A methionine sits on a helix of the target, a DUF4160 domain-containing protein from Pseudomonadota, with acidic residues nearby and a proline-rich loop alongside. A 63-residue helical minibinder is modelled against this patch. All structures and effects on binding described here are computed, not measured.

Target sequence: MPSVSRINGLRVVIYPNDHKLAHVHVIGSGREASFYLNCPEGPPESRESKGFRAHELNPLVEKLMASLDEMCRSWRKIHGSFN

Starting binder: MSLLERFMAKLKEVADKNGLKLAQMYHKMMLPRARRELSARDAEELIRRFEAWVEEEEIRRAQ

Here is the predicted structure of the unmutated complex.
Amino acid sequence: MPSVSRINGLRVVIYPNDHKLAHVHVIGSGREASFYLNCPEGPPESRESKGFRAHELNPLVEKLMASLDEMCRSWRKIHGSFN
Amino acid sequence: MSLLERFMAKLKEVADKNGLKLAQMYHKMMLPRARRELSARDAEELIRRFEAWVEEEEIRRAQ
């Protein structure tokens, strides 16, 4: 799986055969959450999560927002557009 | 609702869902679009209004 980045030691992943709305998966330690990026301006928003407590999701959104330009560029490179 | 009010409503929505820190980050990212879509006067008003609102909201949330 193409890893785009890491946040808080977790892998941020963009799947090459995923659907149209720009999003990433944050994966590690048996936990996984996905976030719509809402490129180019954000804010990232939680889509689905497994294994994360609710209070853990906002810090992830903040880290994704801090790297949003990088994430949106990676999505566009892989998929050609944000939608 | 005016375009200025629509920008403010989105900023407040982000603050409600994700907190004031993320709303401030989002504000910075959206400013180029806001400056293109709003008059210069309204863009400066958006900045002033949001900054004032954040200060008041920080006080309310600390209580």
């Amino acid at each position: 799986m193409p890893s785009v980045s890491r946040i808080n030691g977790l892998r941020v992943v963009i799947y090459p055969n995923d659907h149209k709305l720009a999003h990433v998966h944050v994966i590690g330690s048996g936990r996984e959450a996905s976030f719509y990026l809402n490129c180019p301006e954000g804010p990232p928003e939680s889509r689905e999560s497994k294994g994360f407590r609710a209070h853990e999701l906002n810090p992830l959104v903040e880290k994704l927002m801090a790297s949003l330009d990088e994430m949106c560029r990676s999505w566009r490179k892989i998929h050609g557009s944000f939608n | 609702m005016s375009l200025l009010e629509r920008f403010m409503a989105k900023l407040k929505e982000v603050a409600d869902k994700n907190g004031l820190k993320l709303a401030q980050m989002y504000h910075k990212m959206m400013l180029p679009r806001a400056r293109r879509e709003l008059s210069a006067r309204d863009a400066e008003e958006l900045i002033r209004r949001f900054e004032a609102w954040v200060e008041e909201e920080e006080i309310r949330r600390a209580q």

In the starting model, the binder's second helix lays Leu22, Met25, Tyr26 and Met29 against that methionine, Met65. On either side, binder Lys21 and Arg33 form salt bridges with target Glu62 and Glu41, respectively. Each mutant is made from the running best, initially this design, and compared with it.

## Mutant 1: M25V

Does M25V, in the second helix, hurt the binder's predicted binding?

Yes, severely, so it is dropped. Binder Met25 rests against target Met65 and Ala66, whereas the valine mutant cannot be placed reliably. A short, branched side chain may fail to reach that surface.

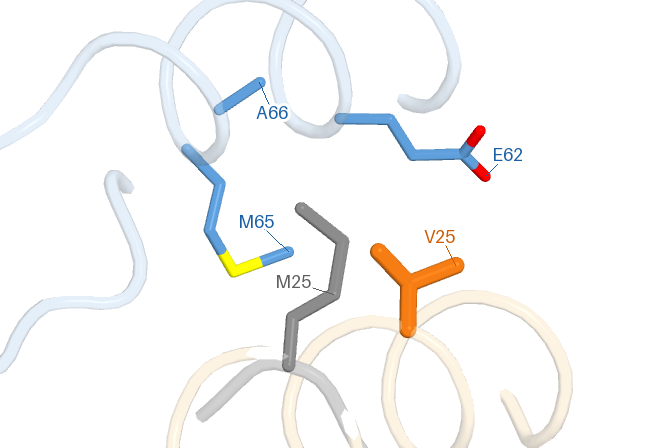
M25V near target Glu62, Met65 and Ala66, with the old side chain gray, the new one orange and target residues blue. Dashes in these pictures mark polar contacts in a single prediction; the discussion ignores those that don't recur across predictions.

## Mutant 2: Y26P

Consider Y26P, one position along. Does it raise, lower or preserve predicted binding?

It lowers it sharply, and tyrosine stays. Binder Tyr26 spans target Glu41, Gly42, Pro43 and Met65; with proline, no dependable arrangement emerges. Proline removes the broad ring and lacks a backbone NH, so it probably disturbs both contact surface and helix.

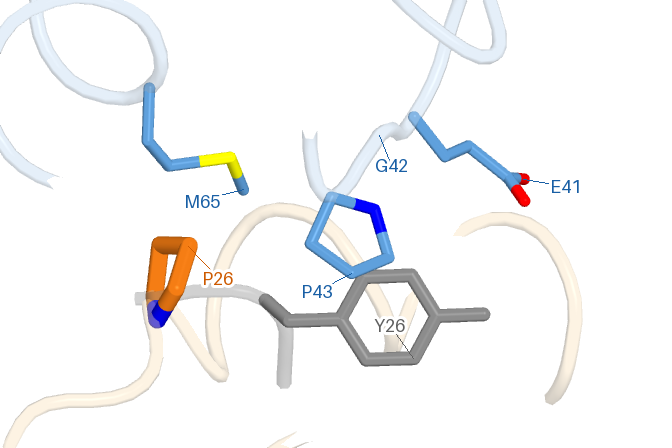
Y26P laid onto the earlier design's pose, with target Glu41, Gly42, Pro43 and Met65.

## Mutant 3: R33Y

Is R33Y, late in the second helix, worth synthesizing for tighter binding?

No, it is predicted to bind worse and is set aside. Tyrosine lies against target Pro40 and Glu41 but gives up arginine's salt bridge to Glu41. The added packing apparently cannot replace the charge pair.

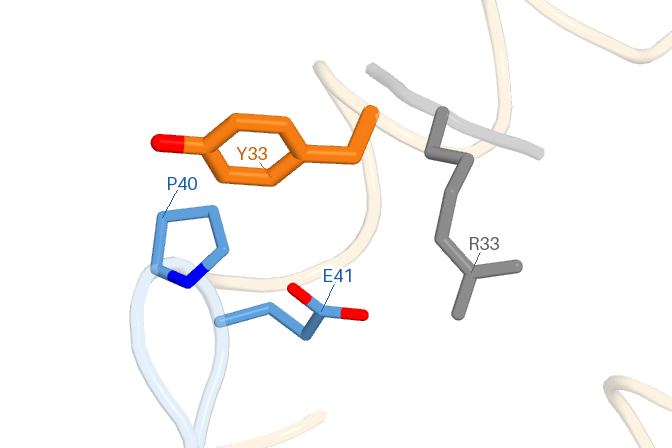
R33Y beside target Pro40 and Glu41.

## Mutant 4: E55P

How would you describe the impact of E55P, in the binder's third helix?

Positive, by prediction, and this becomes the running best. Neither glutamate nor proline keeps contact with the target here, so the contacts do not explain the gain.

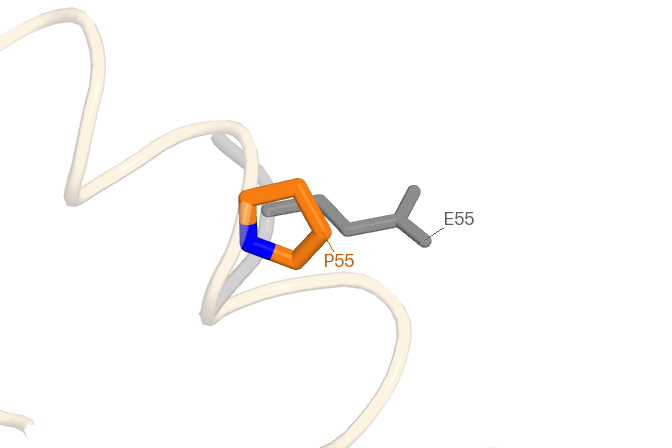
E55P, with no target residue close enough to draw.

## Mutant 5: L22V

What is the predicted binding outcome of L22V, in the second helix?

An improvement, carried forward with E55P. Leucine touches target Pro43, Val61, Glu62 and Met65; valine keeps only the last two. Binder Met30 now meets target Glu41, while binder Tyr26 and Met29 leave Met65. The smaller side chain may let the helix settle differently.

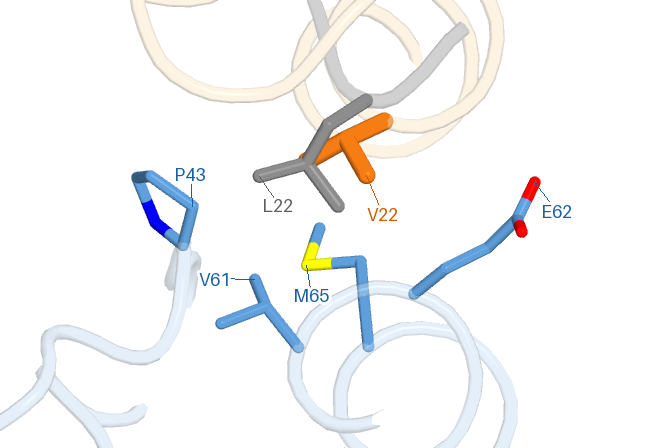
L22V among target Pro43, Val61, Glu62 and Met65.

## Mutant 6: M25A

In the model, does M25A tighten or loosen the complex?

It loosens it greatly and is discarded. Alanine retains target Met65 but loses Ala66. Binder Asn18 and Val22 gain contacts with target Asn58, and binder Tyr26 hydrogen-bonds to the backbone of target Glu41. However, Glu41 loses binder Met29, Met30 and the Arg33 salt bridge, suggesting that methionine helps position the whole helix.

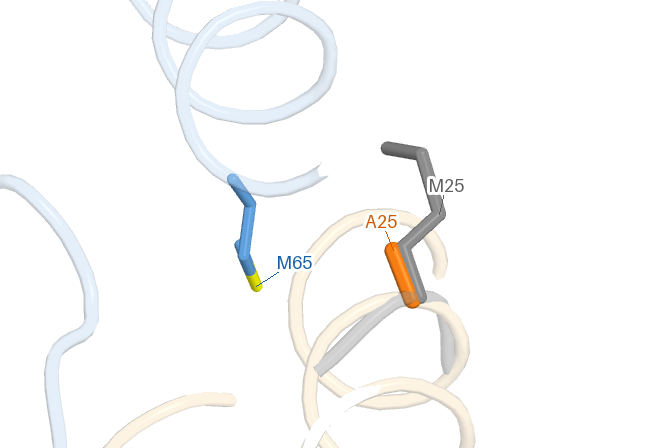
M25A with target Met65, the old binder laid onto the new pose.

## Mutant 7: M25I

Does M25I, a bulkier replacement at the same position, hurt predicted binding?

Yes, badly, so methionine remains. Isoleucine also touches target Met65 without Ala66. New contacts from binder Asn18, Tyr26 and Met29 to target Pro43, Met65 and Asp69, respectively, do not compensate. Together, the replacements suggest that methionine's length and flexibility matter beyond simple hydrophobicity.

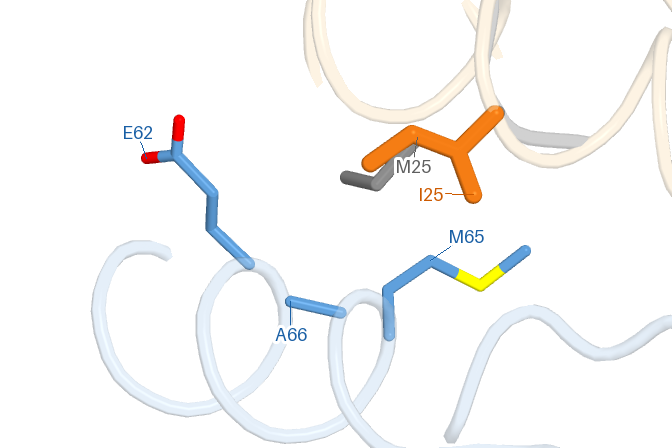
M25I near target Glu62, Met65 and Ala66.

## Mutant 8: V22K

Consider V22K, early in the second helix. Does predicted binding rise, fall or hold?

It falls steeply, and valine is kept. Valine nestles against target Glu62 and Met65, while the lysine mutant finds no convincing placement. Despite the nearby glutamate, this spot probably has little room for a long, charged side chain.

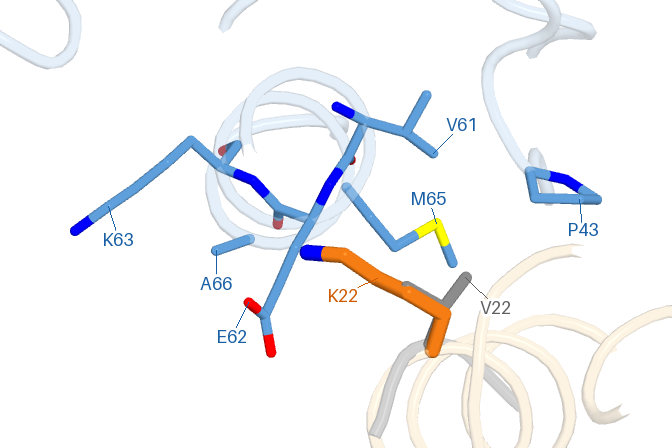
V22K laid onto the earlier design's pose, near target Pro43, Val61, Glu62 and Met65.

## Mutant 9: M29K

Is M29K, midway along the second helix, worth making for tighter binding?

Likely yes: predicted binding improves, and the change joins the running best. Methionine by now touches only target Glu41. Lysine keeps that contact, reaches target Met65 and Leu68, and forms a salt bridge with Asp69. Its hydrocarbon stem and charged tip seem to suit this mixed surface. Binder Asn18 also gains a hydrogen bond to target Asn58.

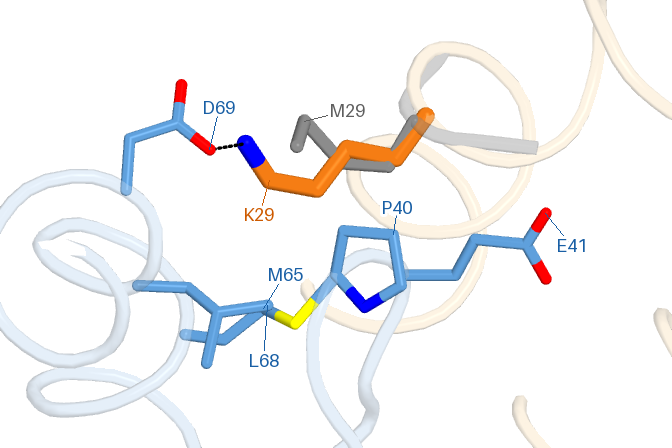
M29K with target Pro40, Glu41, Met65, Leu68 and Asp69.

## Mutant 10: R33L

What impact would you expect from R33L, a turn farther along?

A negative one, in the model, so arginine stays. Leucine only grazes target Glu41 and cannot form arginine's salt bridge, and binder Met30 loses Glu41 too. The missing charge is again a plausible cause.

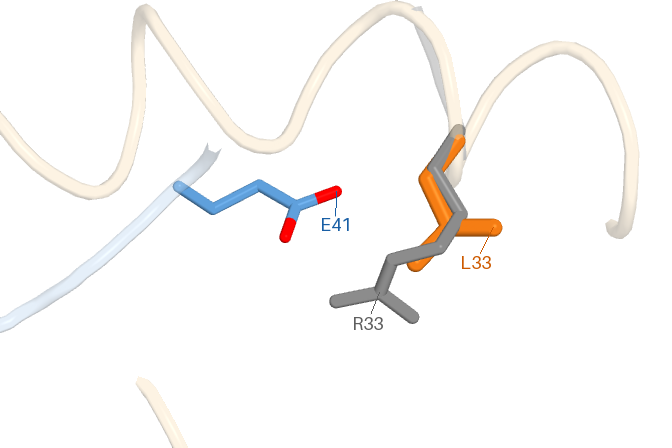
R33L beside target Glu41.

## Mutant 11: N18D

What is the predicted outcome of N18D, in the binder's first helix?

No meaningful shift, and the running best stands. Aspartate still touches target Val61, but the hydrogen bonds to target Asn58 from binder Asn18 and the backbone of binder Lys17 disappear. Those bonds appear to contribute little.

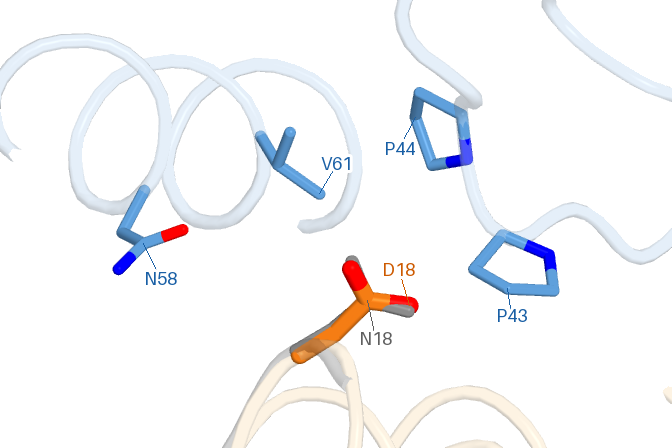
N18D near target Pro43, Pro44, Asn58 and Val61.

## Mutant 12: R33Y

Does R33Y, now added to E55P, L22V and M29K, tighten or loosen the modelled complex?

It loosens it markedly and is rejected. The salt bridge to target Glu41 goes, as before, but now tyrosine merely brushes Glu41 and misses Pro40. Binder Met30 also leaves Glu41. This poorer packing may account for the larger penalty.

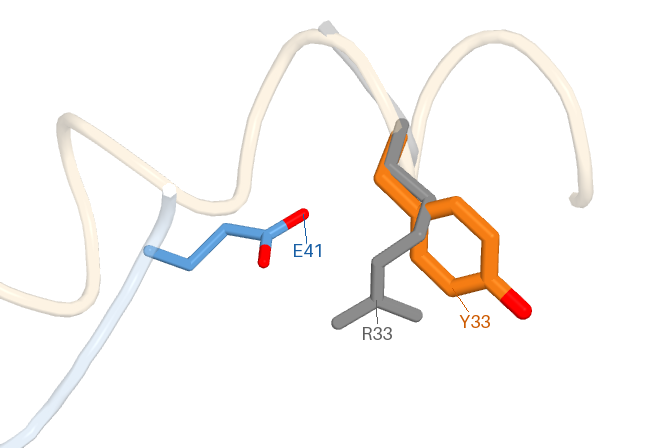
R33Y beside target Glu41.

## Mutant 13: N18Q

Does N18Q, a longer amide in the first helix, hurt binding?

No, predicted binding is essentially unchanged, and asparagine is retained. Glutamine keeps target Val61 and trades the Asn58 hydrogen bond for contact with target Pro43, apparently an even exchange.

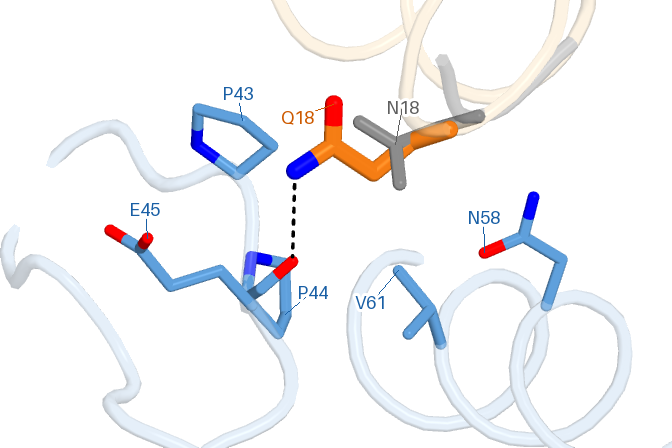
N18Q near target Pro43, Pro44, Glu45, Asn58 and Val61.

## Mutant 14: K29D

Consider K29D, a charge reversal in the second helix. Does it raise, lower or preserve predicted binding?

It lowers it drastically, so lysine stays. Aspartate keeps target Glu41 but loses Met65 and Leu68, and the salt bridge to target Asp69 gives way to probable repulsion. Binder Lys17 and Asn18 also lose their bonds to target Asn58, and Asn18 leaves target Val61.

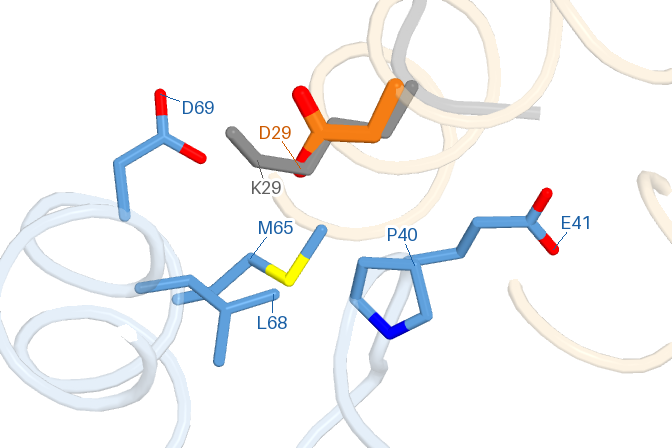
K29D with target Pro40, Glu41, Met65, Leu68 and Asp69.

## Mutant 15: N18S

Is N18S, back in the first helix, worth synthesizing for tighter binding?

Probably not; computed binding looks unchanged, and it is not adopted. Serine only skims target Asn58 and Val61, where asparagine bonds and packs, which again suggests that little depends on this side chain.

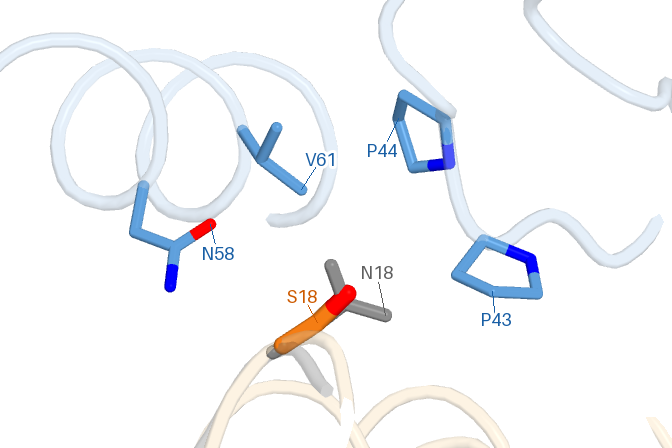
N18S near target Pro43, Pro44, Asn58 and Val61.

## Mutant 16: N18V

How would you describe the impact of N18V, a nonpolar replacement there?

Most likely negligible, according to the prediction, so asparagine remains. Valine rests on target Asn58 and Val61 without the hydrogen bond. Binder Met30 slips off target Glu41, at no evident net cost.

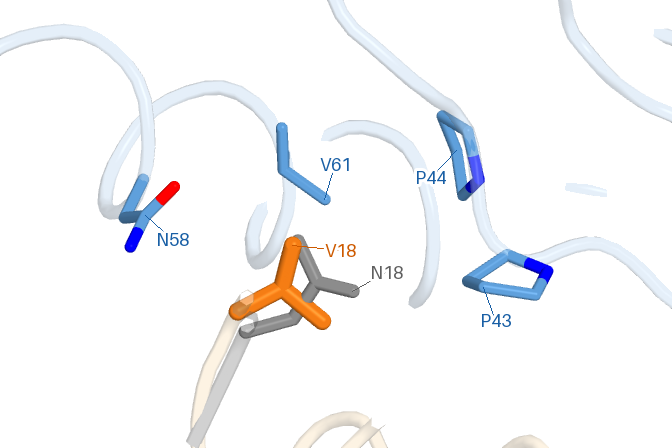
N18V near target Pro43, Pro44, Asn58 and Val61.

## Mutant 17: H27F

What is the binding outcome of H27F, in the second helix?

No real shift is predicted, and histidine is kept. Neither ring makes lasting contact with the target, which fits the neutral result.

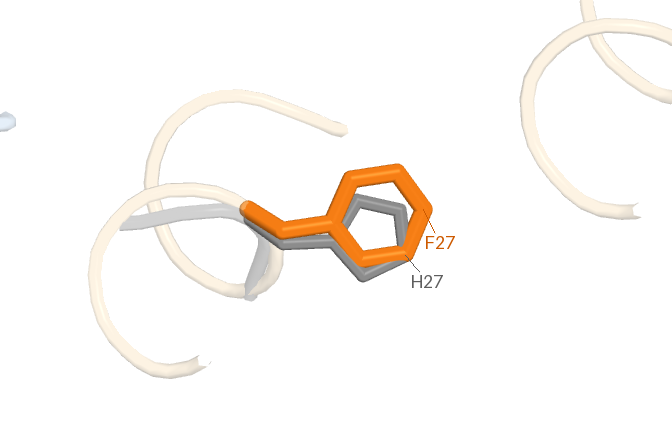
H27F, with no target residue close enough to draw.

## Mutant 18: M30G

In the model, does M30G, in the same helix, tighten or loosen the complex?

It loosens it severely and is not kept. Binder Met30 leans on target Glu41, and the glycine mutant has no trustworthy bound position. Since N18V loses that contact harmlessly, glycine's tendency to destabilize helices may be the larger problem.

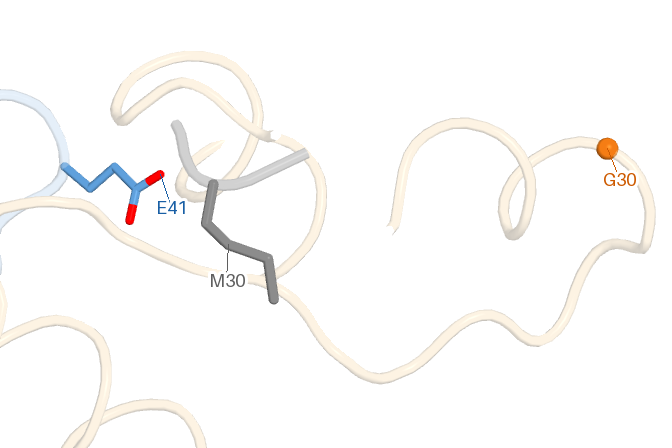
M30G laid onto the earlier design's pose, with target Glu41.

## What the target favors

The best design overall carries L22V, M29K and E55P. Its interface is confidently modelled, and it is predicted to bind far better than the start.

Final binder: MSLLERFMAKLKEVADKNGLKVAQMYHKKMLPRARRELSARDAEELIRRFEAWVPEEEIRRAQ

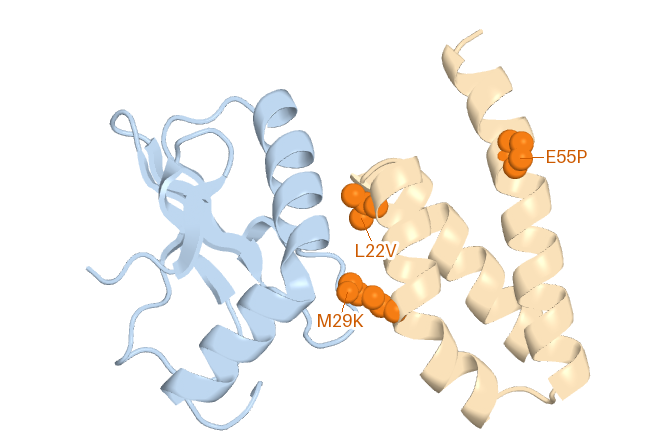
The final complex, with the target pale blue, the binder pale orange and side chains that differ from the start as orange spheres.

The predictions favor a helix with a hydrophobic center and positive charges around it. Binder Met25 supplies a long, flexible side chain over target Met65 and Ala66, and compact valine does better than leucine at position 22. Binder Lys29 and Arg33 pair with target Asp69 and Glu41. Binder Lys21 pairs with target Glu62, though its contribution is untested.

Binder Tyr26 and Met30 cover the target's loop and are worth retaining, although each is compared only with a helix-disrupting residue. Positions 18 and 27 tolerate the replacements tried, and binder Pro55 helps for unexplained reasons. The predictions disfavor short or branched residues at binder position 25, lysine at 22, negative charge at 29, uncharged residues at 33, and proline at 26 or glycine at 30.